Mutating a nanobody against a Spiruromorpha cadherin domain-containing protein

The target, a cadherin domain-containing protein from Spiruromorpha: MSCLQHFSLEPKSNSNSIDLISLECVSECSKIPQQIVLLVRAVTEYSRQPFDLPISINLGDDGGQRPRFRKSVVPLSIKENSLMDILLTMDVDNPGDSNLIFILSDYESIFELDNKYGILSIRDSKLLTVDNLGERFNMSVSVSDGKHEADTAVIMVTLEP

The starting nanobody, numbered sequentially along the chain rather than by an antibody scheme: QVQLVESGGGLVQAGGSLRLSCAASGRTESIKAMGWFRQAPGKEREFVAVVRWRSGTTDYAHSVKGRFTISRDNAKNTVYLQMNSLKPEDTAVYYCAVHMELGPYRYRFYWGQGTQVTVSS

Co-folded model of the target and the binder:
């Protein structure tokens, strides 16, 4: 059962912004996940290439102990073939003071995410090219305490030639 | 649900070798990565090695690089840890871990029961 039908996008009057609203409280969705990530596909007049804008929605409360990324969507701009050692460090709210486990779910042949400290770095800069990856792509990263469902953040990467 | 069955632990002299295996059964189509963590007495559970299920990309803790090799058999849903040049500080309970995709952008770790590795001097 998909719970995505319980959300809608409403444009704000006189604005380029859109509200996300819950359409209904649904008891039939008994297996509501702790997190939903929506990909809103945007197409603009100036760019004919569509791009996905991730929106993360936290739906549950695991007693307030589950580690969570402070930002569920993190922009990152990198030059092609960059030789930078450290690109960013994931920022986590860890109220349970648990040992953290980070894992990179995409693009692990090109990037490396330190599993203990959440430091993102480049594994192979030769593969970090627009020809290989496009100008824009999203990476999913997870943080877990090993007990609860992981929290997920999406890194929105822009490659600059 | 996924079930994990570990094997291969035991007692070995320093400098020796052991091979751990962990077989996954159940909802195995959702496996994204499998790997090993370890926990020595009085210490926190720490990362040892991981292999990504689709790409085969591996990562290792610095303390085991060059000595341990992780590998996978996707057909059997089994991960292996070849541990060579074992040292007494490698003594720990070794836990198999699987990183499962529950849905788009939704993930969870599941753990085996652990297997004891003891390295005597």
């Amino acid at each position: 059962m998909s719970c995505l039908q319980h959300f809608s996008l409403e444009p704000k009057s006189n604005s380029n912004s859109i509200d996300l609203i819950s359409l209904e409280c649904v008891s039939e969705c008994s297996k509501i996940p702790q997190q939903i990530v929506l990909l809103v596909r945007a197409v603009t007049e100036y760019s004919r290439q569509p791009f996905d804008l991730p929106i993360s929605i936290n739906l549950g409360d695991d007693g307030g102990q589950r580690p969570r990324f402070r930002k569920s969507v993190v922009p990152l701009s990198i030059k092609e073939n960059s030789l930078m050692d450290i690109l960013l460090t994931m920022d986590v709210d860890n109220p349970g003071d648990s040992n953290l486990i980070f894992i990179l779910s995409d693009y692990e042949s090109i990037f490396e995410l330190d599993n203990k400290y959440g430091i993102l770095s480049i594994r192979d800069s030769k593969l970090l090219t627009v020809d290989n990856l496009g100008e824009r792509f999203n990476m999913s990263v997870s943080v877990s305490d090993g007990k609860h469902e992981a929290d997920t953040a999406v890194i929105m990467v822009t490659l600059e030639p | 649900q996924v079930q994990l069955v570990e094997s291969g632990g035991g007692l070995v002299q320093a400098g020796g070798s052991l091979r751990l295996s962990c077989a996954a059964s159940g909802r195995t189509e959702s496996i994204k990565a499998m790997g090993w963590f370890r926990q020595a007495p009085g210490k926190e559970r720490e990362f040892v090695a991981v292999v990504r299920w689709r790409s085969g990309t591996t990562d290792y803790a610095h303390s085991v690089k060059g000595r341990f090799t992780i590998s996978r058999d996707n057909a059997k849903n089994t991960v292996y840890l070849q541990m060579n040049s074992l040292k007494p500080e490698d003594t720990a309970v070794y836990y198999c871990a699987v990183h499962m995709e529950l849905g788009p952008y939704r993930y969870r770790f599941y753990w085996g029961q652990g297997t004891q590795v003891t390295v005597s001097s």

All structures and outcomes here are computed predictions, not laboratory measurements.

Problem 1. What does D59K/Y107D do to the binder's predicted affinity for the target?

Solution. It lowers it sharply, leaving no reliable model of the complex. In the starting design, Asp59 in CDR2 forms a salt bridge with target Arg123, while also lying near target Glu112. Tyr107 in CDR3 rests against target Ser105 and shares a backbone hydrogen bond with target Ala150. Lysine would face Arg123 with a like charge, and aspartate removes the aromatic ring, so either could be responsible. The starting design remains the current lead.

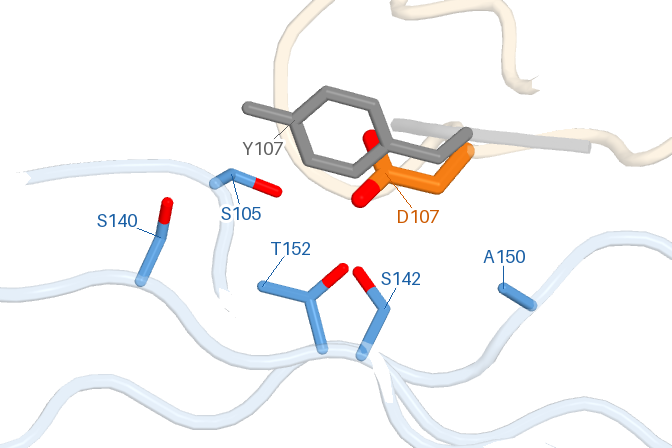
Y107D near target Ser105 and Ala150, with the variant laid onto the earlier pose; in the close-ups the old side chain is gray, the new one orange and target residues blue. Throughout, dashed lines are the polar contacts of just the one model drawn; only those that persist from model to model count as bonds in the text.

Problem 2. True or false: with K32Y, the binder is predicted to bind less well than the current lead.

Solution. True, predicted binding is weaker. Lys32 in CDR1 only grazes target Ser105, whereas tyrosine lies against it and hydrogen-bonds to the backbone of target Leu104 and Ser105. Elsewhere, binder Tyr105 loses contact with target Val154, and binder Trp111 with target Ile101. The ring may make its local gains at the cost of the wider fit, and the mutation is dropped.

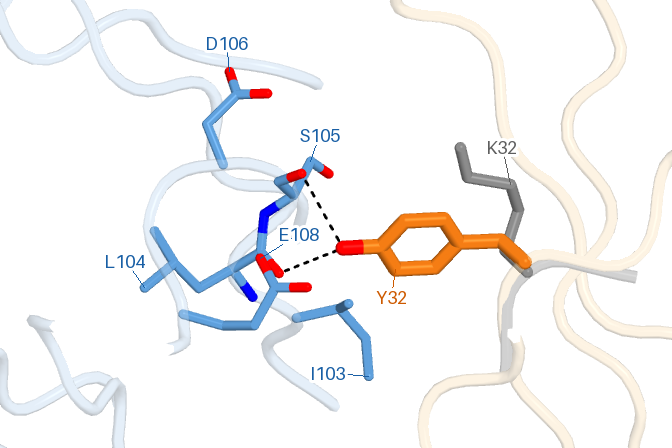
K32Y beside target Leu104 and Ser105.

Problem 3. Does Y105T weaken predicted binding?

Solution. Yes, severely, and the binder can no longer be placed with confidence. Tyr105 in CDR3 spreads across target Val37, Leu39, Ser140, Thr152 and Val154, with a backbone hydrogen bond to Thr152. Threonine covers less surface, but it also branches close to the backbone and may favor a different loop shape, so the lost ring need not be the cause. The current lead stands.

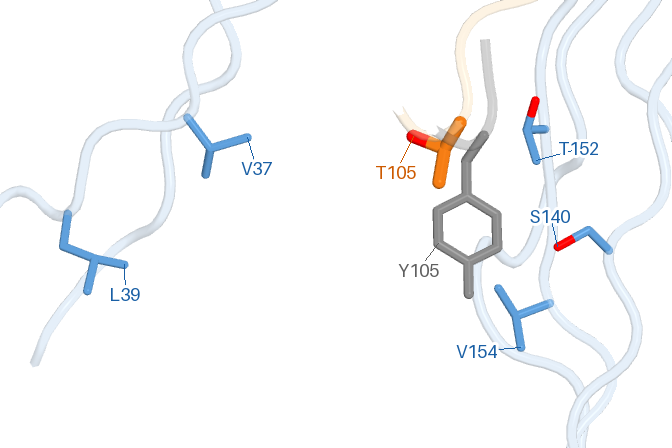
Y105T among target Val37, Leu39, Thr152 and Val154.

Problem 4. Is the D59N variant expected to bind the target more tightly than the current lead does?

Solution. No, it is expected to bind far less tightly, and no dependable pose emerges. Asparagine is about the size of aspartate but uncharged. It would ease any repulsion from target Glu112 while giving up the salt bridge to target Arg123. That bridge appears to be worth much more than the repulsion costs, which also fits the lysine in trial 1. Asp59 stays.

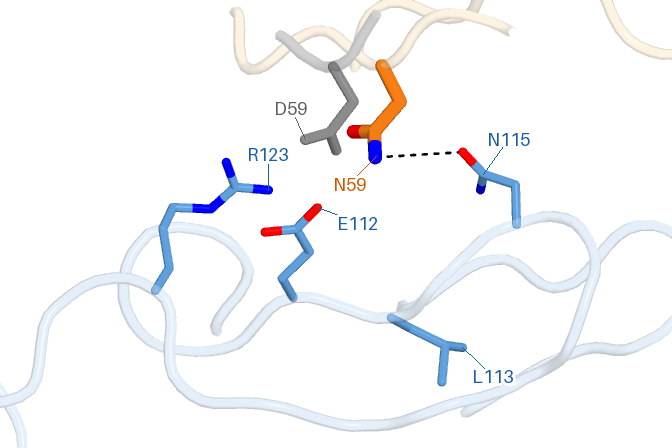
D59N near target Glu112 and Arg123.

Problem 5. Does T57V weaken or strengthen the modelled association with the target?

Solution. It strengthens it greatly. Thr57 in CDR2 touches target Glu108, and valine reaches target Ser109 as well. In CDR3, Arg106 gains packing against target Val37 and Glu149, while Phe109 loses its contact with target Ile103. Valine keeps threonine's shape but replaces the hydroxyl with a methyl. Since that hydroxyl makes no hydrogen bond to the target, a nonpolar group is probably easier to bury here. This variant becomes the current lead.

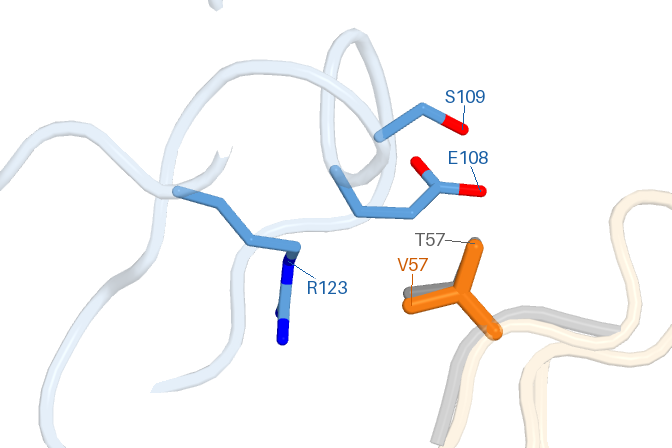
T57V next to target Glu108 and Ser109.

Problem 6. What does Y105F/R106P do to predicted affinity?

Solution. It lowers it steeply, and the complex has no trustworthy model. Phenylalanine removes only the hydroxyl of binder Tyr105, whose hydrogen bond to target Thr152 comes from the backbone. Proline is more drastic: it removes the salt bridge from binder Arg106 to target Glu149 and restricts the CDR3 backbone. That makes it the likelier cause, though this trial cannot separate the two. Neither is kept.

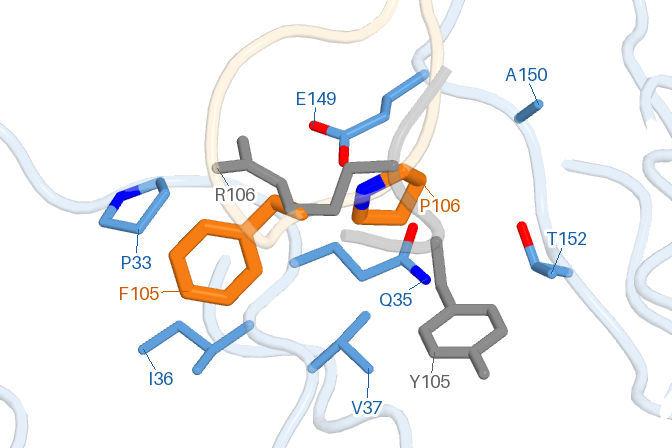
Y105F/R106P near target Val37, Glu149 and Thr152, with the variant laid onto the earlier pose.

Problem 7. True or false: with S55D/F109E, the binder is expected to bind less well than the current lead.

Solution. True, predicted binding is far weaker, with the binder's placement left uncertain. Ser55 in CDR2 hydrogen-bonds to target Glu108, which aspartate would tend to repel. Phe109 in CDR3 sits against target Ile101 and Ser144, where glutamate would put a charge on a partly hydrophobic surface. Both look unfavorable, and the current lead is unchanged.

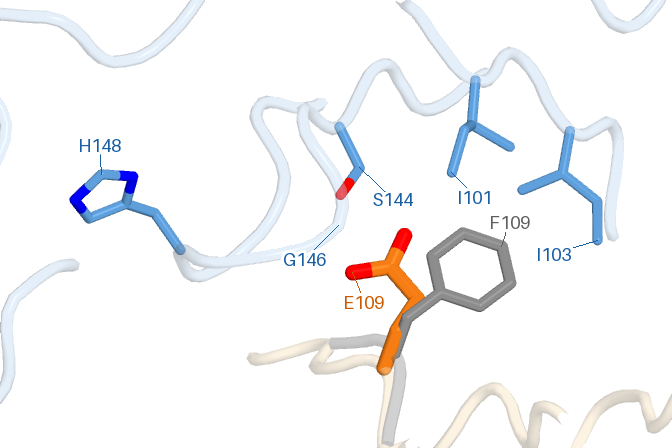
F109E near target Ile101 and Ser144, with the variant laid onto the earlier pose.

Problem 8. Does R52Y/Y105G weaken modelled binding?

Solution. No, it strengthens it. Arg52 in CDR2 touches target Glu108 and hydrogen-bonds to the backbone of target Leu104, but sits near the like-charged target Arg123. Tyrosine makes both contacts, sheds the charge and adds packing against target Ile103 and Leu104. Glycine at binder position 105 gives up all the ring's contacts yet retains the backbone hydrogen bond to target Thr152.

The gain cannot be assigned to either mutation alone. Still, the ring at 105 is dispensable in this design, which hints that the trouble in trial 3 lay with threonine itself. Both mutations join T57V in the current lead.

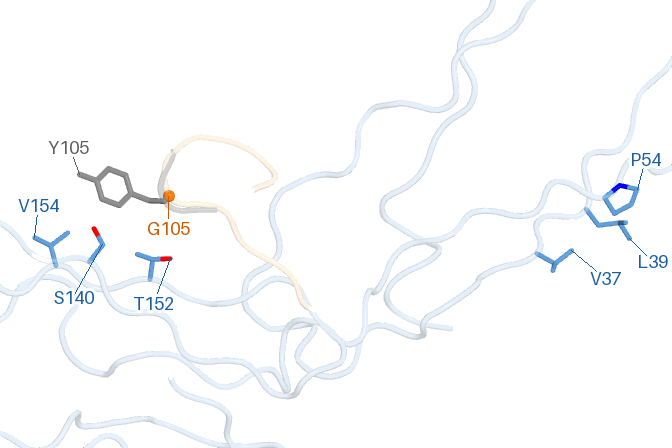
Y105G near target Val37, Leu39 and Thr152.

Problem 9. Is the H99F variant predicted to bind more tightly than the current lead?

Solution. No, about as tightly. Histidine and phenylalanine at this CDR3 position both rest on target Ile103, and binder Lys32 picks up a hydrogen bond to the backbone of target Ser105. Either flat ring seems to serve, with no evident reward for the more hydrophobic one. The current lead keeps His99.

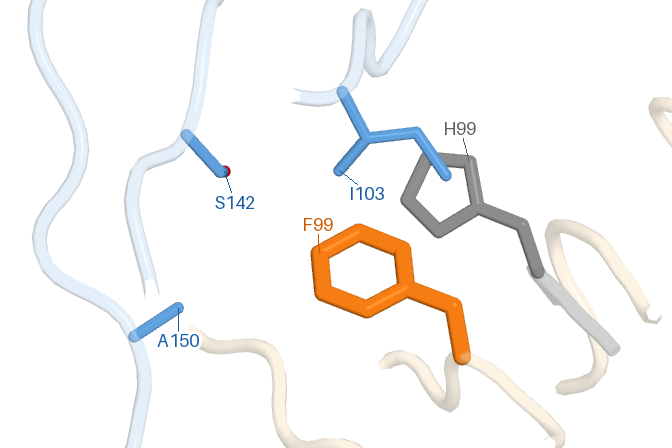
H99F beside target Ile103.

Problem 10. Does F109S weaken or strengthen the computed association?

Solution. It weakens it greatly. Binder Phe109 presses against target Ile101 and Ser144, but serine only brushes them. Two framework contacts suffer too: binder Glu44 lets go of target Asn99, and binder Trp111 loses its hydrogen bond to the backbone of target Gly146. The large hydrophobic ring probably seats this whole side of the interface, which would also fit the glutamate in trial 7. Phe109 stays.

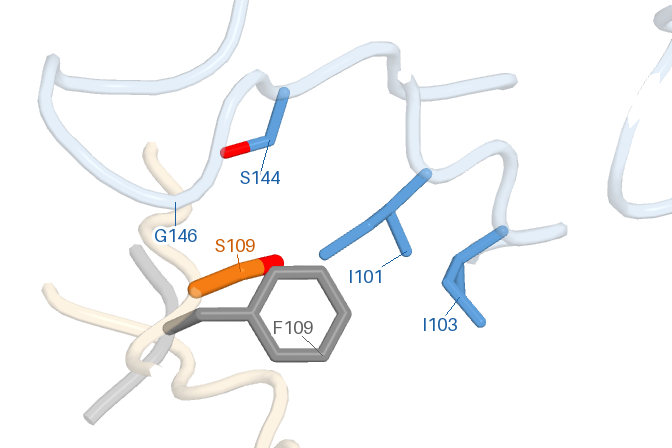
F109S facing target Ile101, Ser144 and Gly146.

Problem 11. What does G105Y/Y107E do to the expected affinity?

Solution. It lowers it. The restored binder Tyr105 again covers target Val37, Leu39, Ser140, Thr152 and Val154. Binder Glu107 keeps the backbone bond to target Ala150 and trades tyrosine's packing for hydrogen bonds to target Ser105 and Ser142. The contacts look richer, so they do not explain the decline. Partly burying a charge may be costly, but both acidic replacements at 107 came with another mutation. This pair is discarded.

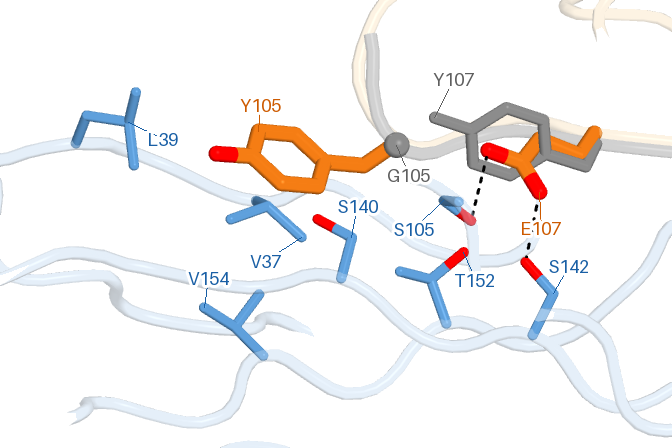
G105Y/Y107E near target Val37, Ser105, Ser142 and Thr152, with the old binder laid onto the new pose.

Problem 12. True or false: with V50A/R106L, modelled binding falls below that of the current lead.

Solution. True, and by a wide margin. Val50 in CDR2 only skims target Ile103, and alanine makes no consistent contact. Leucine at binder position 106 still touches target Glu149 but cannot form a salt bridge. Binder Leu102 also loses Glu149, and binder Arg108 no longer lies against target His148 and Glu149. As in trial 6, the missing bridge may loosen CDR3, although V50A could contribute. Neither mutation is retained.

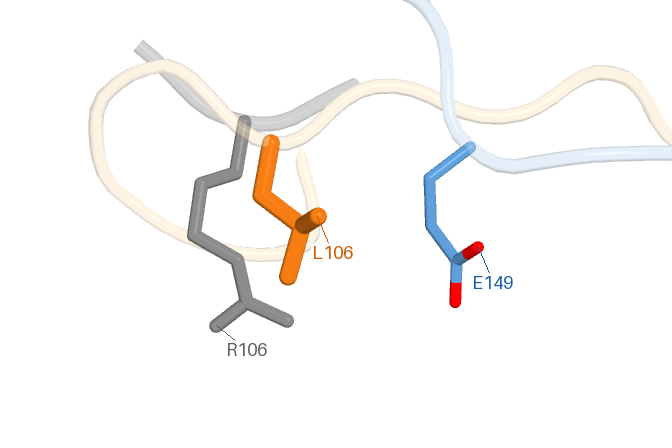
R106L beside target Glu149.

Problem 13. Does R108Y/F109E weaken predicted binding?

Solution. Yes, heavily, and no convincing arrangement of the complex remains. Arg108 in CDR3 hydrogen-bonds to the backbone of target Lys147 and lies along target His148 and Glu149, a reach tyrosine may not match. Losing binder Phe109 could be enough by itself, judging from trial 10, so little can be concluded about tyrosine at 108. The current lead holds.

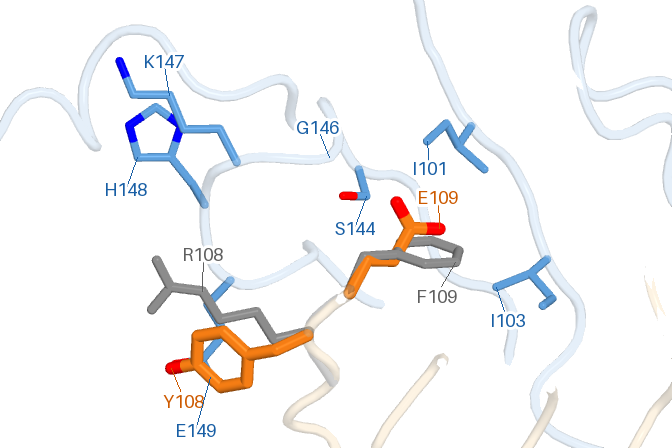
R108Y/F109E near target Ile101, Lys147, His148 and Glu149, with the variant laid onto the earlier pose.

Problem 14. Is the H99F/L102I variant expected to bind more tightly than the current lead?

Solution. No, predicted binding is essentially unchanged. Binder Phe99 again meets target Ile103, and isoleucine at CDR3 position 102 touches target Glu149 as leucine does. Binder Lys32 gains its hydrogen bond to the backbone of target Ser105, while binder Gly105 loses its bond to target Thr152. With H99F neutral alone, L102I appears tolerated too, but neither is carried forward.

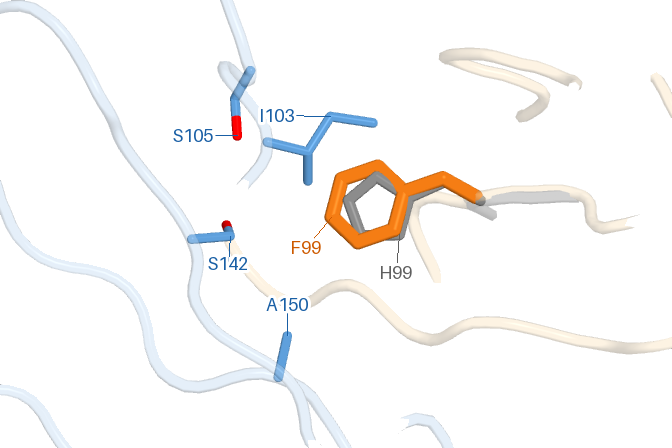
H99F near target Ile103 and Ser105.

Problem 15. Does R108T weaken or strengthen the modelled association?

Solution. It weakens it. Threonine loses the hydrogen bond that binder Arg108 makes to the backbone of target Lys147, and it scarcely reaches target His148 and Glu149. Binder Arg106 also loses its packing against Glu149. Arginine's length, and perhaps its charge, seem to hold CDR3 against this target loop. Arg108 stays.

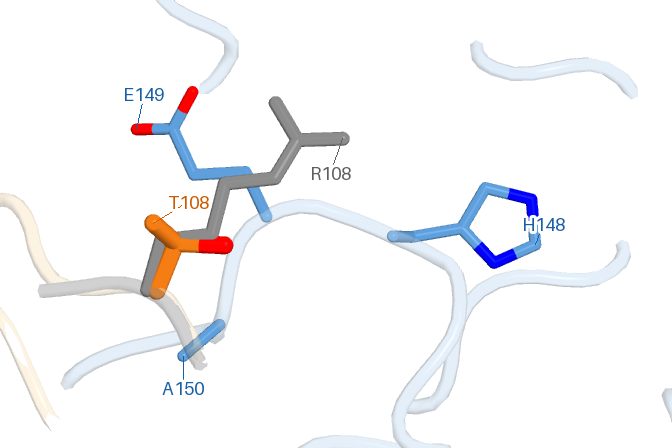
R108T near target His148, Glu149 and Ala150, with the old binder laid onto the new pose.

The best design overall is the one from trial 8, carrying R52Y/T57V/Y105G. It has a confidently modelled interface and is predicted to bind far better than the starting nanobody.

Its sequence is: QVQLVESGGGLVQAGGSLRLSCAASGRTESIKAMGWFRQAPGKEREFVAVVYWRSGVTDYAHSVKGRFTISRDNAKNTVYLQMNSLKPEDTAVYYCAVHMELGPGRYRFYWGQGTQVTVSS

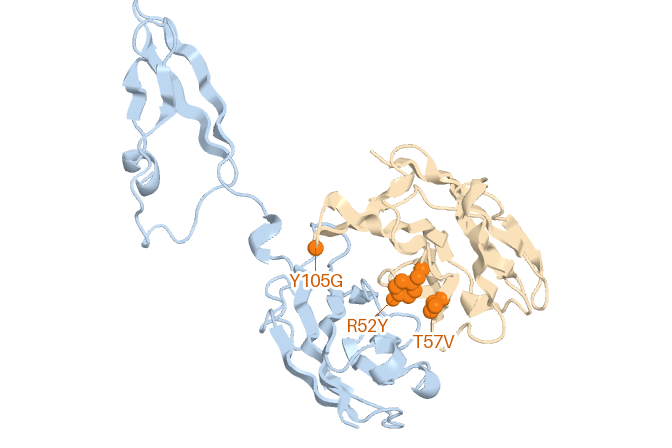
The whole final complex, with the target pale blue, the binder pale orange and side chains that differ from the start as orange spheres.

In CDR2, the predictions favor a negative charge at binder position 59 to pair with target Arg123, and nonpolar valine at 57 against target Glu108 and Ser109. Binder Ser55 supplies a hydrogen bond to Glu108. Tyrosine at 52, against target Ile103 and Leu104, is favored together with glycine at 105 in CDR3.

Elsewhere in CDR3, they favor a large hydrophobic ring at binder position 109, which joins framework Phe37 and Trp111 around target Ile101. They also favor arginine at 108 along target Lys147 to Glu149 and, on evidence from paired mutations only, arginine at 106 for its salt bridge and tyrosine at 107. Binder position 99 accepts histidine or phenylalanine, and 102 leucine or isoleucine.

The changes to avoid, by these predictions, are neutralizing binder Asp59, shrinking Phe109 or Arg108, and placing threonine at 105 or tyrosine at 32. Acidic residues at binder positions 55, 107 and 109 are also suspect, though none was tried alone. Extra contacts do not by themselves raise predicted affinity, so judge each mutation by the whole interface.